The binder covers a patch where a helix runs alongside a β-strand on a CheY-like receiver domain from Algoriphagus. The helix offers leucines and small or polar side chains, while the strand offers a histidine and backbone hydrogen-bonding groups. Every structure and binding effect described here is computed, not measured.

The target: MQILLIEDDLLEQARFSQTLALLHFEIIIIHAEDGQEALDILTTAKTLPNLILLDLNMPRLNGIEFLKKIRTMPNLKLIPVVVFSTSTNLSDINSCYELGIASFIQKPFDHKLYKETVKSLINYWSIRTLHTITPK

The starting nanobody: QVQLVESGGGLVQPGGSLRLSCAASGFTFSDYIMYWVRQAPGKGPEWLSHMRPDGNSKKYTDSVKGRFTISRDNAKNTLYLQMNSLKPDDTAVYYCVAFLPGIGSKIYWGQGTQVTVSS

Predicted structure:
């Protein structure tokens, strides 16, 4: 399973990768620091990620702008997106769901809850069918 | 083979100073984001500071901002943490962490060095 993590905070990128290592998951993580880097990766990749984890608050091409772009791109628009963010803004949550995200998960501050949240997220997406990405 | 070896820990009185070093080998040090992480007994890891490969971008958590300084010497493959105005709450094992984000990301941990702040 391949996950694209879109996260501008390098601490949060490292924290996520370490958490996967502690949980002994065999997950390929692709990192992007902003929406533009994520688009560059997605448009040049030989294989697409099975899941996008998206932070909303980024300095360049923010998370909502990124969502809007990929939803217009035929080969990218069906990739499941889970928002994984500290944001509690209801307007942002509603906008993301209108753009077809699979789920909105608030990042826990608590270390134990963060680990359990990541575990649950990976376990769920590891058992889904690939036909969710390409419905025909 | 990748190695990260921390040194410079020890016992120090409150208000004192220590300088930690992390010697790196087995990877291209100048490509990695470097971190200092500490773990006190019975607590989860606290990510204190990090520094991008070029050395120009540094970040600190609020609990150490103004007291700790991260630096790196890419020519010597070494990361440093200068710790000033030490407090008993700074007592922990301090780890050097190397992270290469992107496709096929890699993360490496040192074995840690003990810092004890006690009167």
């Amino acid at each position: 399973m391949q996950i694209l993590l879109i996260e501008d905070d390098l601490l949060e990128q490292a924290r996520f990768s370490q958490t996967l290592a502690l949980l002994h998951f065999e997950i390929i993580i692709i990192h992007a620091e902003d929406g533009q880097e994520a688009l560059d990766i997605l448009t040049t990749a030989k294989t697409l990620p099975n899941l996008i984890l998206l932070d909303l608050n980024m300095p360049r091409l923010n998370g909502i702008e990124f969502l809007k772009k990929i939803r217009t791109m035929p080969n990218l628009k069906l990739i499941p997106v889970v928002v994984f963010s500290t944001s509690t803004n209801l307007s942002d949550i509603n906008s993301c769901y209108e753009l077809g995200i699979a789920s909105f998960i608030q990042k826990p501050f608590d270390h134990k809850l963060y680990k359990e949240t990541v575990k649950s997220l990976i376990n769920y997406w590891s058992i889904r069918t690939l036909h969710t990405i390409t419905p025909k | 083979q990748v190695q990260l070896v921390e040194s410079g820990g020890g016992l120090v009185q409150p208000g004192g100073s220590l300088r930690l070093s992390c010697a790196a080998s087995g990877f291209t040090f100048s490509d990695y984001i470097m971190y200092w992480v500490r773990q006190a007994p019975g607590k989860g890891p606290e990510w204190l500071s990090h520094m991008r490969p070029d050395g120009n971008s540094k970040k600190y958590t609020d609990s150490v901002k103004g007291r700790f300084t991260i630096s790196r010497d890419n020519a010597k493959n070494t990361l440093y943490l200068q710790m000033n105005s030490l407090k008993p709450d700074d007592t922990a094992v301090y780890y050097c962490v190397a992270f290469l984000p992107g496709i096929g990301s890699k993360i490496y941990w040192g074995q840690g060095t003990q810092v004890t702040v006690s009167s």

Numbering runs sequentially along each chain, with no antibody scheme. Initially, binder I33, Y35, H50 and R52 surround target L10, and CDR3 reaches across the helix to target H31. Changes always refer to the binder.

## Round 1: positions 52 and 99

Does R52Y+F99Y increase binding, decrease it, or leave it unchanged? The prediction is a decrease. Binder R52 in CDR2 rests on target L10 and forms a salt bridge with target E33, which uncharged tyrosine cannot replace. F99 in CDR3 lies against target Q13, A14, S17 and H31. The variant has no dependable pose, so the added hydroxyl's role is unknown.

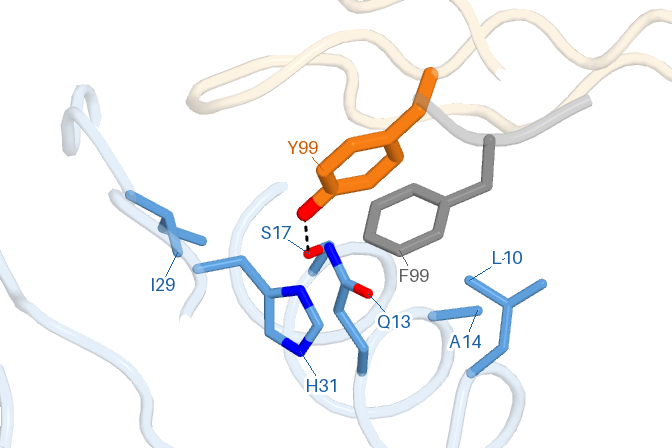
F99Y near target Q13, A14, S17 and H31, with old side chains gray, new ones orange and target residues blue. Throughout, dashed lines are the polar contacts of just the one model drawn; a bond that most other predictions lack is treated as absent in the text.

## Round 2: positions 52, 104 and 107

Does R52K+G104S+I107L gain or lose affinity? It is predicted to lose. Lysine keeps the charge at 52, and leucine keeps the hydrophobicity that I107 in CDR3 brings to target A14 and Q18. Binder G104 only grazes target I29. These mild changes leave the pose uncertain, and the contacts do not say why.

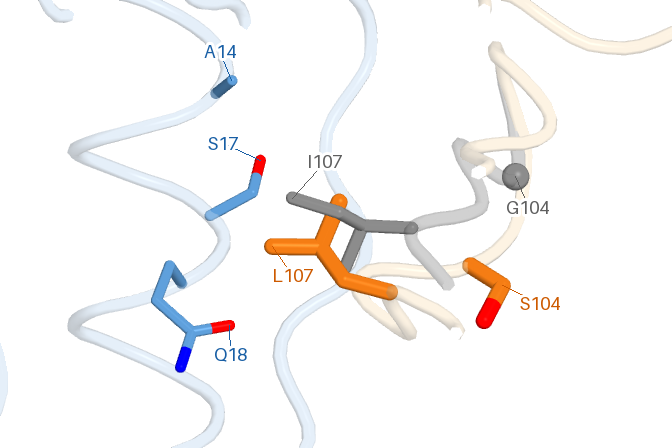
I107L and G104S with target A14, S17 and Q18.

## Round 3: positions 104 and 105

Would G104A+S105D bind more tightly or more loosely than the working design? More loosely, by prediction. Both CDR3 residues skim target I29, and S105 also brushes target S17 and H31. Reduced flexibility or the new charge might unsettle the loop, but no reliable pose emerges.

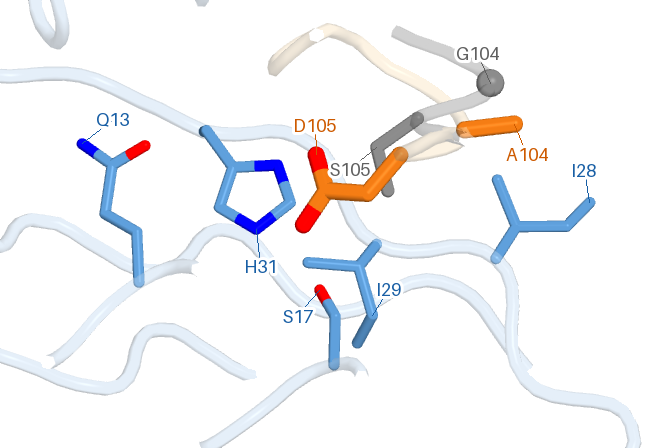
S105D and G104A, laid onto the earlier pose, near target S17, I29 and H31.

## Round 4: positions 52 and 107

Does R52K+I107L retain less affinity? Yes, the computed affinity falls, and the placement is again unresolved. This is round 2 without the serine, so altering the partners of target E33 and Q18 together is enough for a loss here.

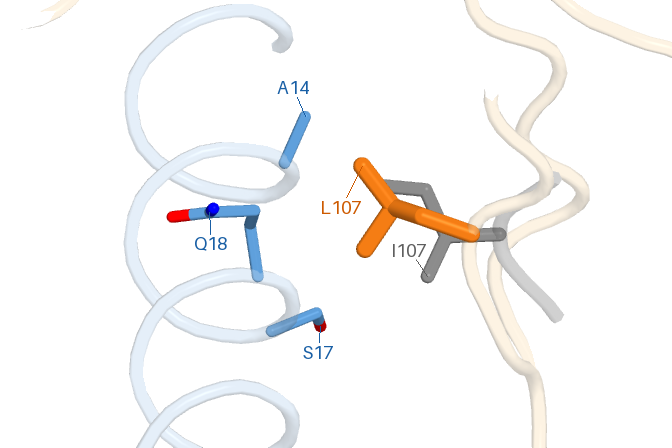
I107L beside target A14, S17 and Q18.

## Round 5: positions 101 and 104

How does P101Y+G104L affect binding? Predicted binding decreases. Binder P101 sits against target H31, and G104 lies by target I29. Two much larger side chains may crowd CDR3 against the strand, though no trustworthy pose confirms it.

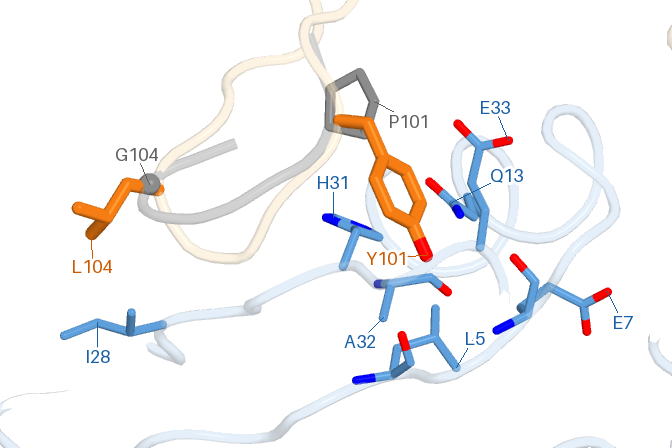
P101Y and G104L, laid onto the earlier pose, near target Q13, H31 and E33.

## Round 6: positions 102 and 105

Is affinity gained or lost with G102L+S105D? Lost, in the model. Binder G102 makes a backbone hydrogen bond to target H31. Leucine could in principle keep it, but the variant finds no clear position. Aspartate at 105 now appears in two losses, never alone.

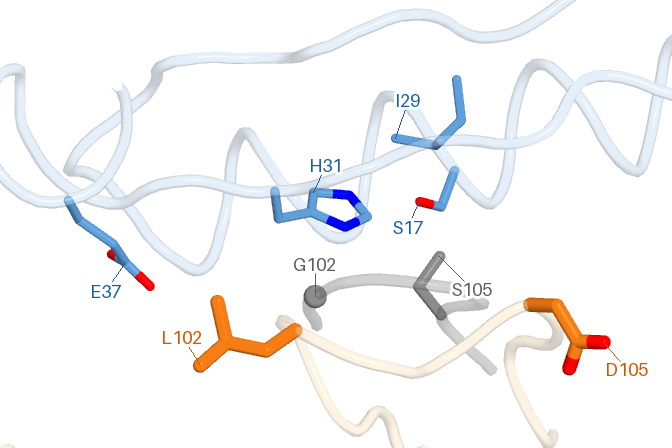
S105D and G102L, laid onto the earlier pose, near target S17, I29, H31 and E37.

## Round 7: positions 35, 99 and 107

Should Y35M+F99L+I107V hold more tightly or more loosely? It is expected to hold more loosely. Binder Y35 in CDR1 hydrogen-bonds to the backbone of target L10 and leans on L10 and A14. Methionine lacks its hydroxyl, while the other changes shrink side chains facing the helix. Any could contribute, and the pose is undetermined.

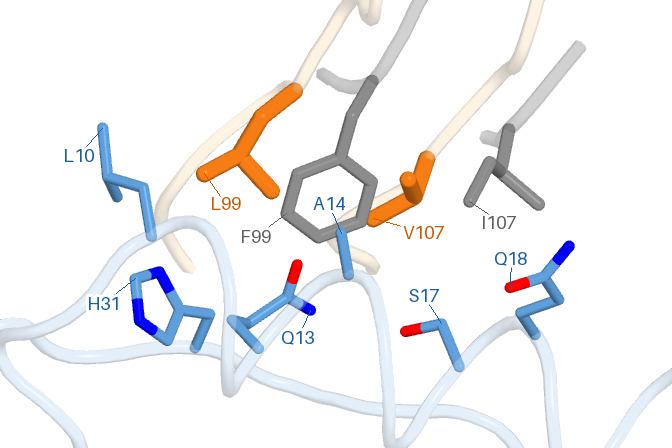
F99L and I107V near target Q13, A14, S17 and Q18.

## Round 8: positions 99 and 107

Does F99H+I107M keep less affinity than the working design? Yes, less is predicted. Both original side chains cover target A14. A smaller, polar ring and a more flexible chain may cover it less well, but there is no settled pose to inspect.

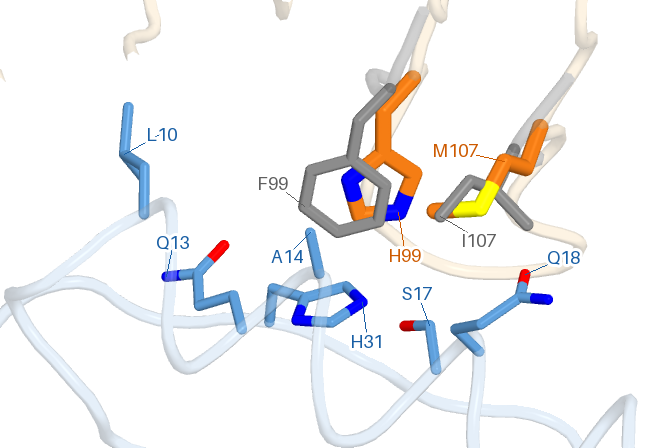
F99H and I107M near target A14, S17, Q18 and H31.

## Round 9: positions 99 and 102

Which way does F99W+G102T move binding? The prediction moves down, with no convincing placement. Both positions contact target H31. Tryptophan enlarges the ring and threonine restricts the backbone, so either might disturb that fit.

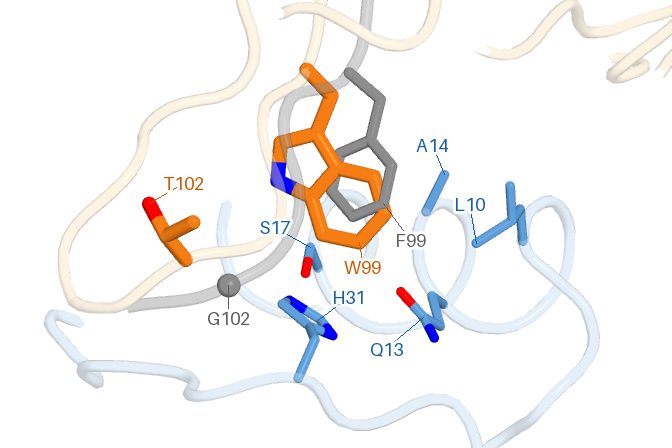
F99W and G102T near target Q13, S17 and H31.

## Round 10: positions 50 and 103

Does H50I+I103L win or give up affinity? It gives up predicted affinity. Binder H50 in CDR2 touches target L10, while I103 in CDR3 just brushes target I29 and I30. Isoleucine seems a natural partner for leucine, yet the pose becomes unreliable, for reasons the contacts leave open.

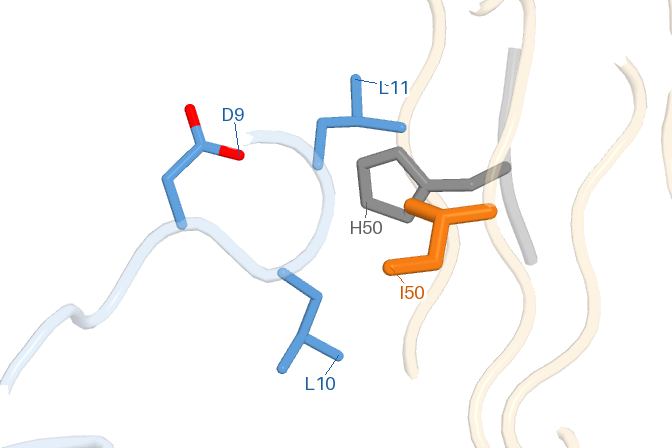
H50I beside target D9, L10 and L11.

## Round 11: positions 35 and 99

Is the grip tighter or looser with Y35L+F99I? The modelled grip is looser, and the pose uncertain. Two aromatic rings over the target helix become aliphatic. As in round 7, the hydroxyl that reaches target L10 disappears, a plausible cause, though position 99 changes both times.

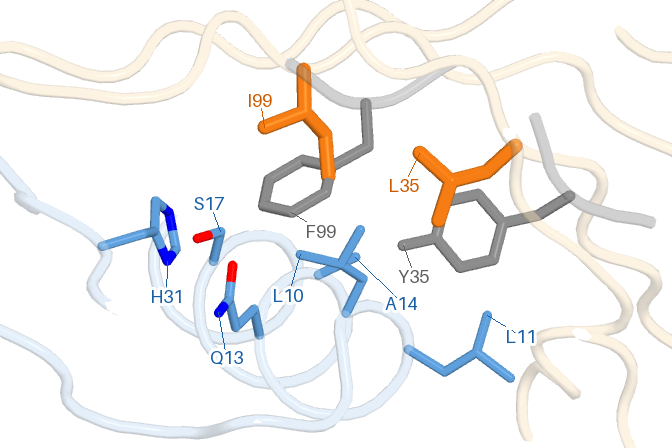
F99I and Y35L near target L10, A14, S17 and H31.

## Round 12: positions 52, 99 and 101

Does R52K+F99R+P101L retain less affinity? No, it is predicted to hold more, and it becomes the working design. Binder K52 keeps its contact with target L10 and its salt bridge with E33. R99 gives up packing against target A14 and S17 but hydrogen-bonds to Q13 and H31, suggesting that a long hydrogen-bond donor suits this polar spot. L101 leaves target H31 and merely grazes E33.

Elsewhere, framework W47 reaches target Q18, and binder G104 pairs its backbone with target I29 as G102 loses its bond to H31. No single change can claim the gain.

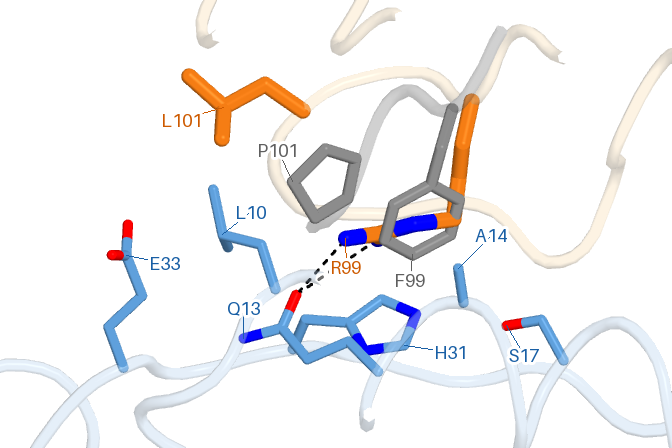
F99R and P101L near target Q13, H31 and E33.

## Round 13: positions 55 and 102

Does G55A+G102D raise or lower binding? Predicted binding falls sharply, leaving no credible pose. Binder G55 in CDR2 has no steady target contact, and G102 now only skims target I29 and H31. Glycine permits backbone angles that other residues resist, so a loop may be strained.

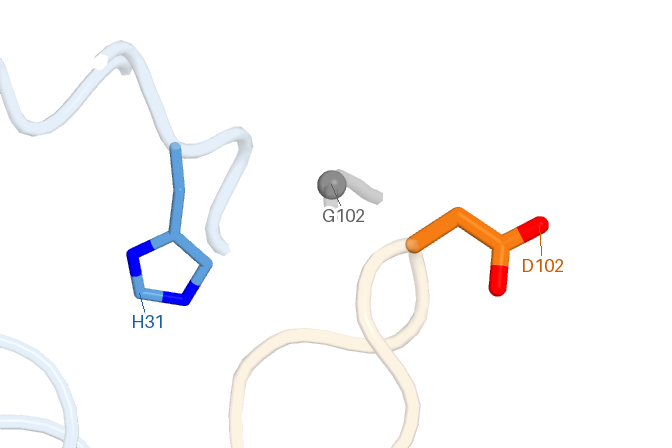
G102D beside target H31.

## Round 14: positions 104 and 107

Does G104S+I107L bring a gain or a loss? A computed loss. Binder G104 now bonds backbone to backbone with target I29, and I107 lies on target Q18. Both contacts seem chemically possible after the changes, so they do not explain why the variant fails to settle.

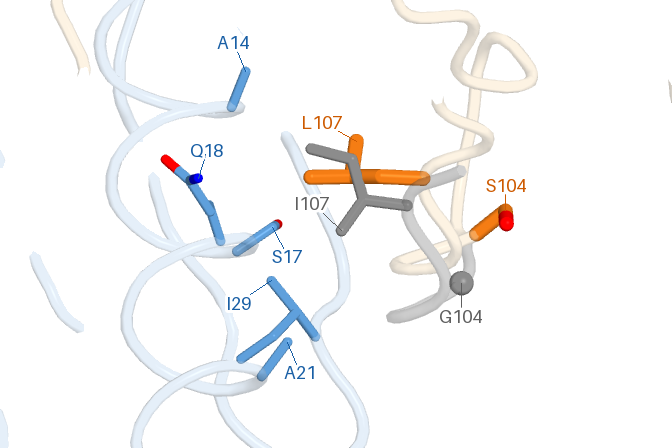
I107L and G104S near target S17, Q18 and I29.

## Round 15: positions 50 and 104

Would H50G+G104S bind more tightly or more loosely? More tightly, by prediction, and both changes carry forward. Binder S104 keeps the backbone bond with target I29 and adds hydrogen bonds to S17 and H31, linking helix and strand.

Removing the ring at 50 leaves little contact there with target L10 and L11. Binder K59 now lies against target D9 and L11, while binder I33 eases off L10. The freed space may let the binder reseat, which could explain why serine fares better here than in round 14.

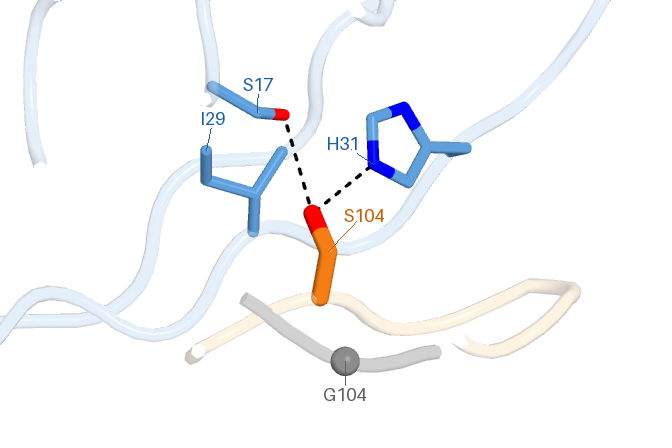
G104S with target S17, I29 and H31.

## Round 16: positions 33 and 50

Does I33V+G50S leave less affinity? Yes, far less is predicted, and the pose is lost. Binder I33 in CDR1 only grazes target L10, as G50 does L10 and L11. Even serine may crowd position 50, although the shorter valine could also be responsible.

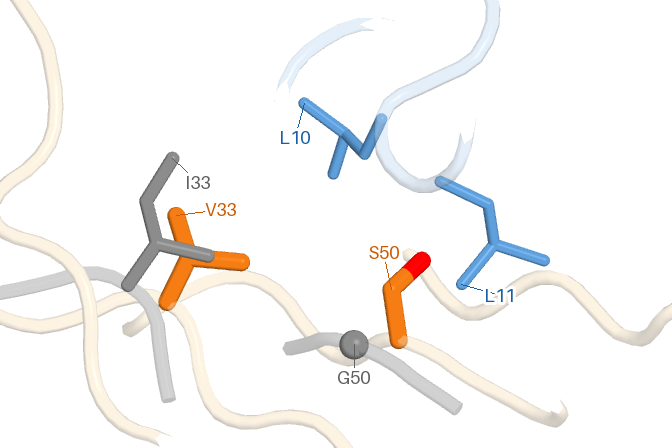
G50S and I33V near target L10 and L11.

## Round 17: positions 102 and 107

What does G102D+I107L do to binding? It increases predicted binding, and both changes stay. By now binder G102 again bonds to the backbone of target H31. D102 preserves that bond despite approaching the like-charged target E37, and L107 covers target S17 and Q18 as isoleucine did. The contacts do not explain the gain. Each change featured in an earlier loss, so context evidently matters.

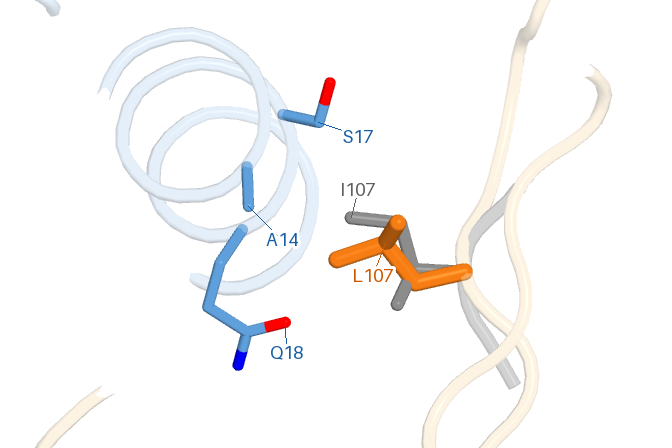
I107L beside target A14, S17 and Q18.

## Round 18: positions 100 and 101

Does L100K+L101V gain or lose affinity? It gains in the prediction and is kept. Both CDR3 positions only brush target H31, before and after. Loop shape or less exposed hydrophobic surface might help, but no new contact accounts for it.

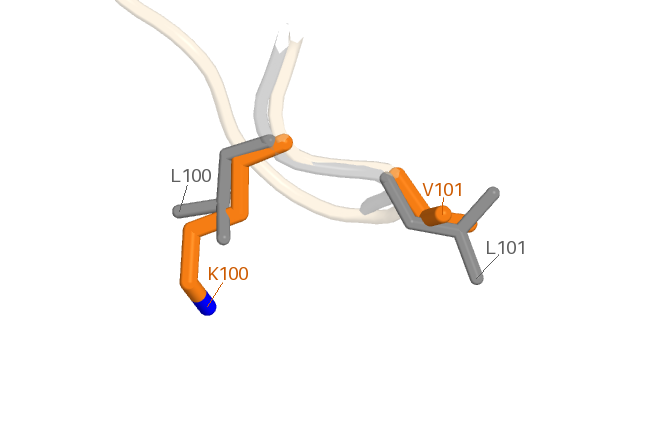
L100K and L101V, with no target residue close enough to be drawn.

## What the target wants

The best design carries H50G+R52K+F99R+L100K+P101V+G102D+G104S+I107L. It is predicted to bind far better than the start, with a confidently modelled interface.

Its sequence: QVQLVESGGGLVQPGGSLRLSCAASGFTFSDYIMYWVRQAPGKGPEWLSGMKPDGNSKKYTDSVKGRFTISRDNAKNTLYLQMNSLKPDDTAVYYCVARKVDISSKLYWGQGTQVTVSS

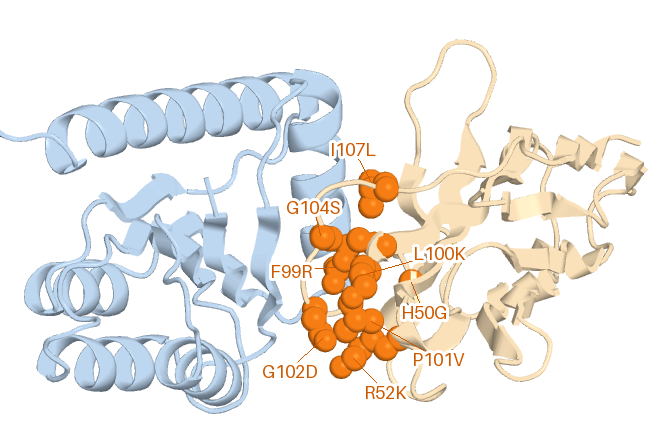
The whole final complex, with the target pale blue, the binder pale orange, and side chains that differ from the start as orange spheres.

Along the helix, the predictions favor aromatic and hydrophobic cover. Binder Y35 covers target L10, L11 and A14 and bonds to the L10 backbone, W47 covers A14 and Q18, and L107 covers S17 and Q18. Positive side chains suit the flanking acids, with binder K52 meeting target E33 and K59 meeting D9.

Toward the strand, they favor hydrogen bonds. Binder R99 reaches target Q13 and H31, the small, polar S104 reaches H31, and the backbones at 102 and 104 pair with target H31 and I29.

The predictions lean against replacing binder Y35, filling position 50 once it is glycine, putting bulk at 104 or aspartate at 105, and using the other aromatic or aliphatic residues tried at 99. All these lessons come from combined changes, and several substitutions appear in both losses and gains, so judge each with its neighbors.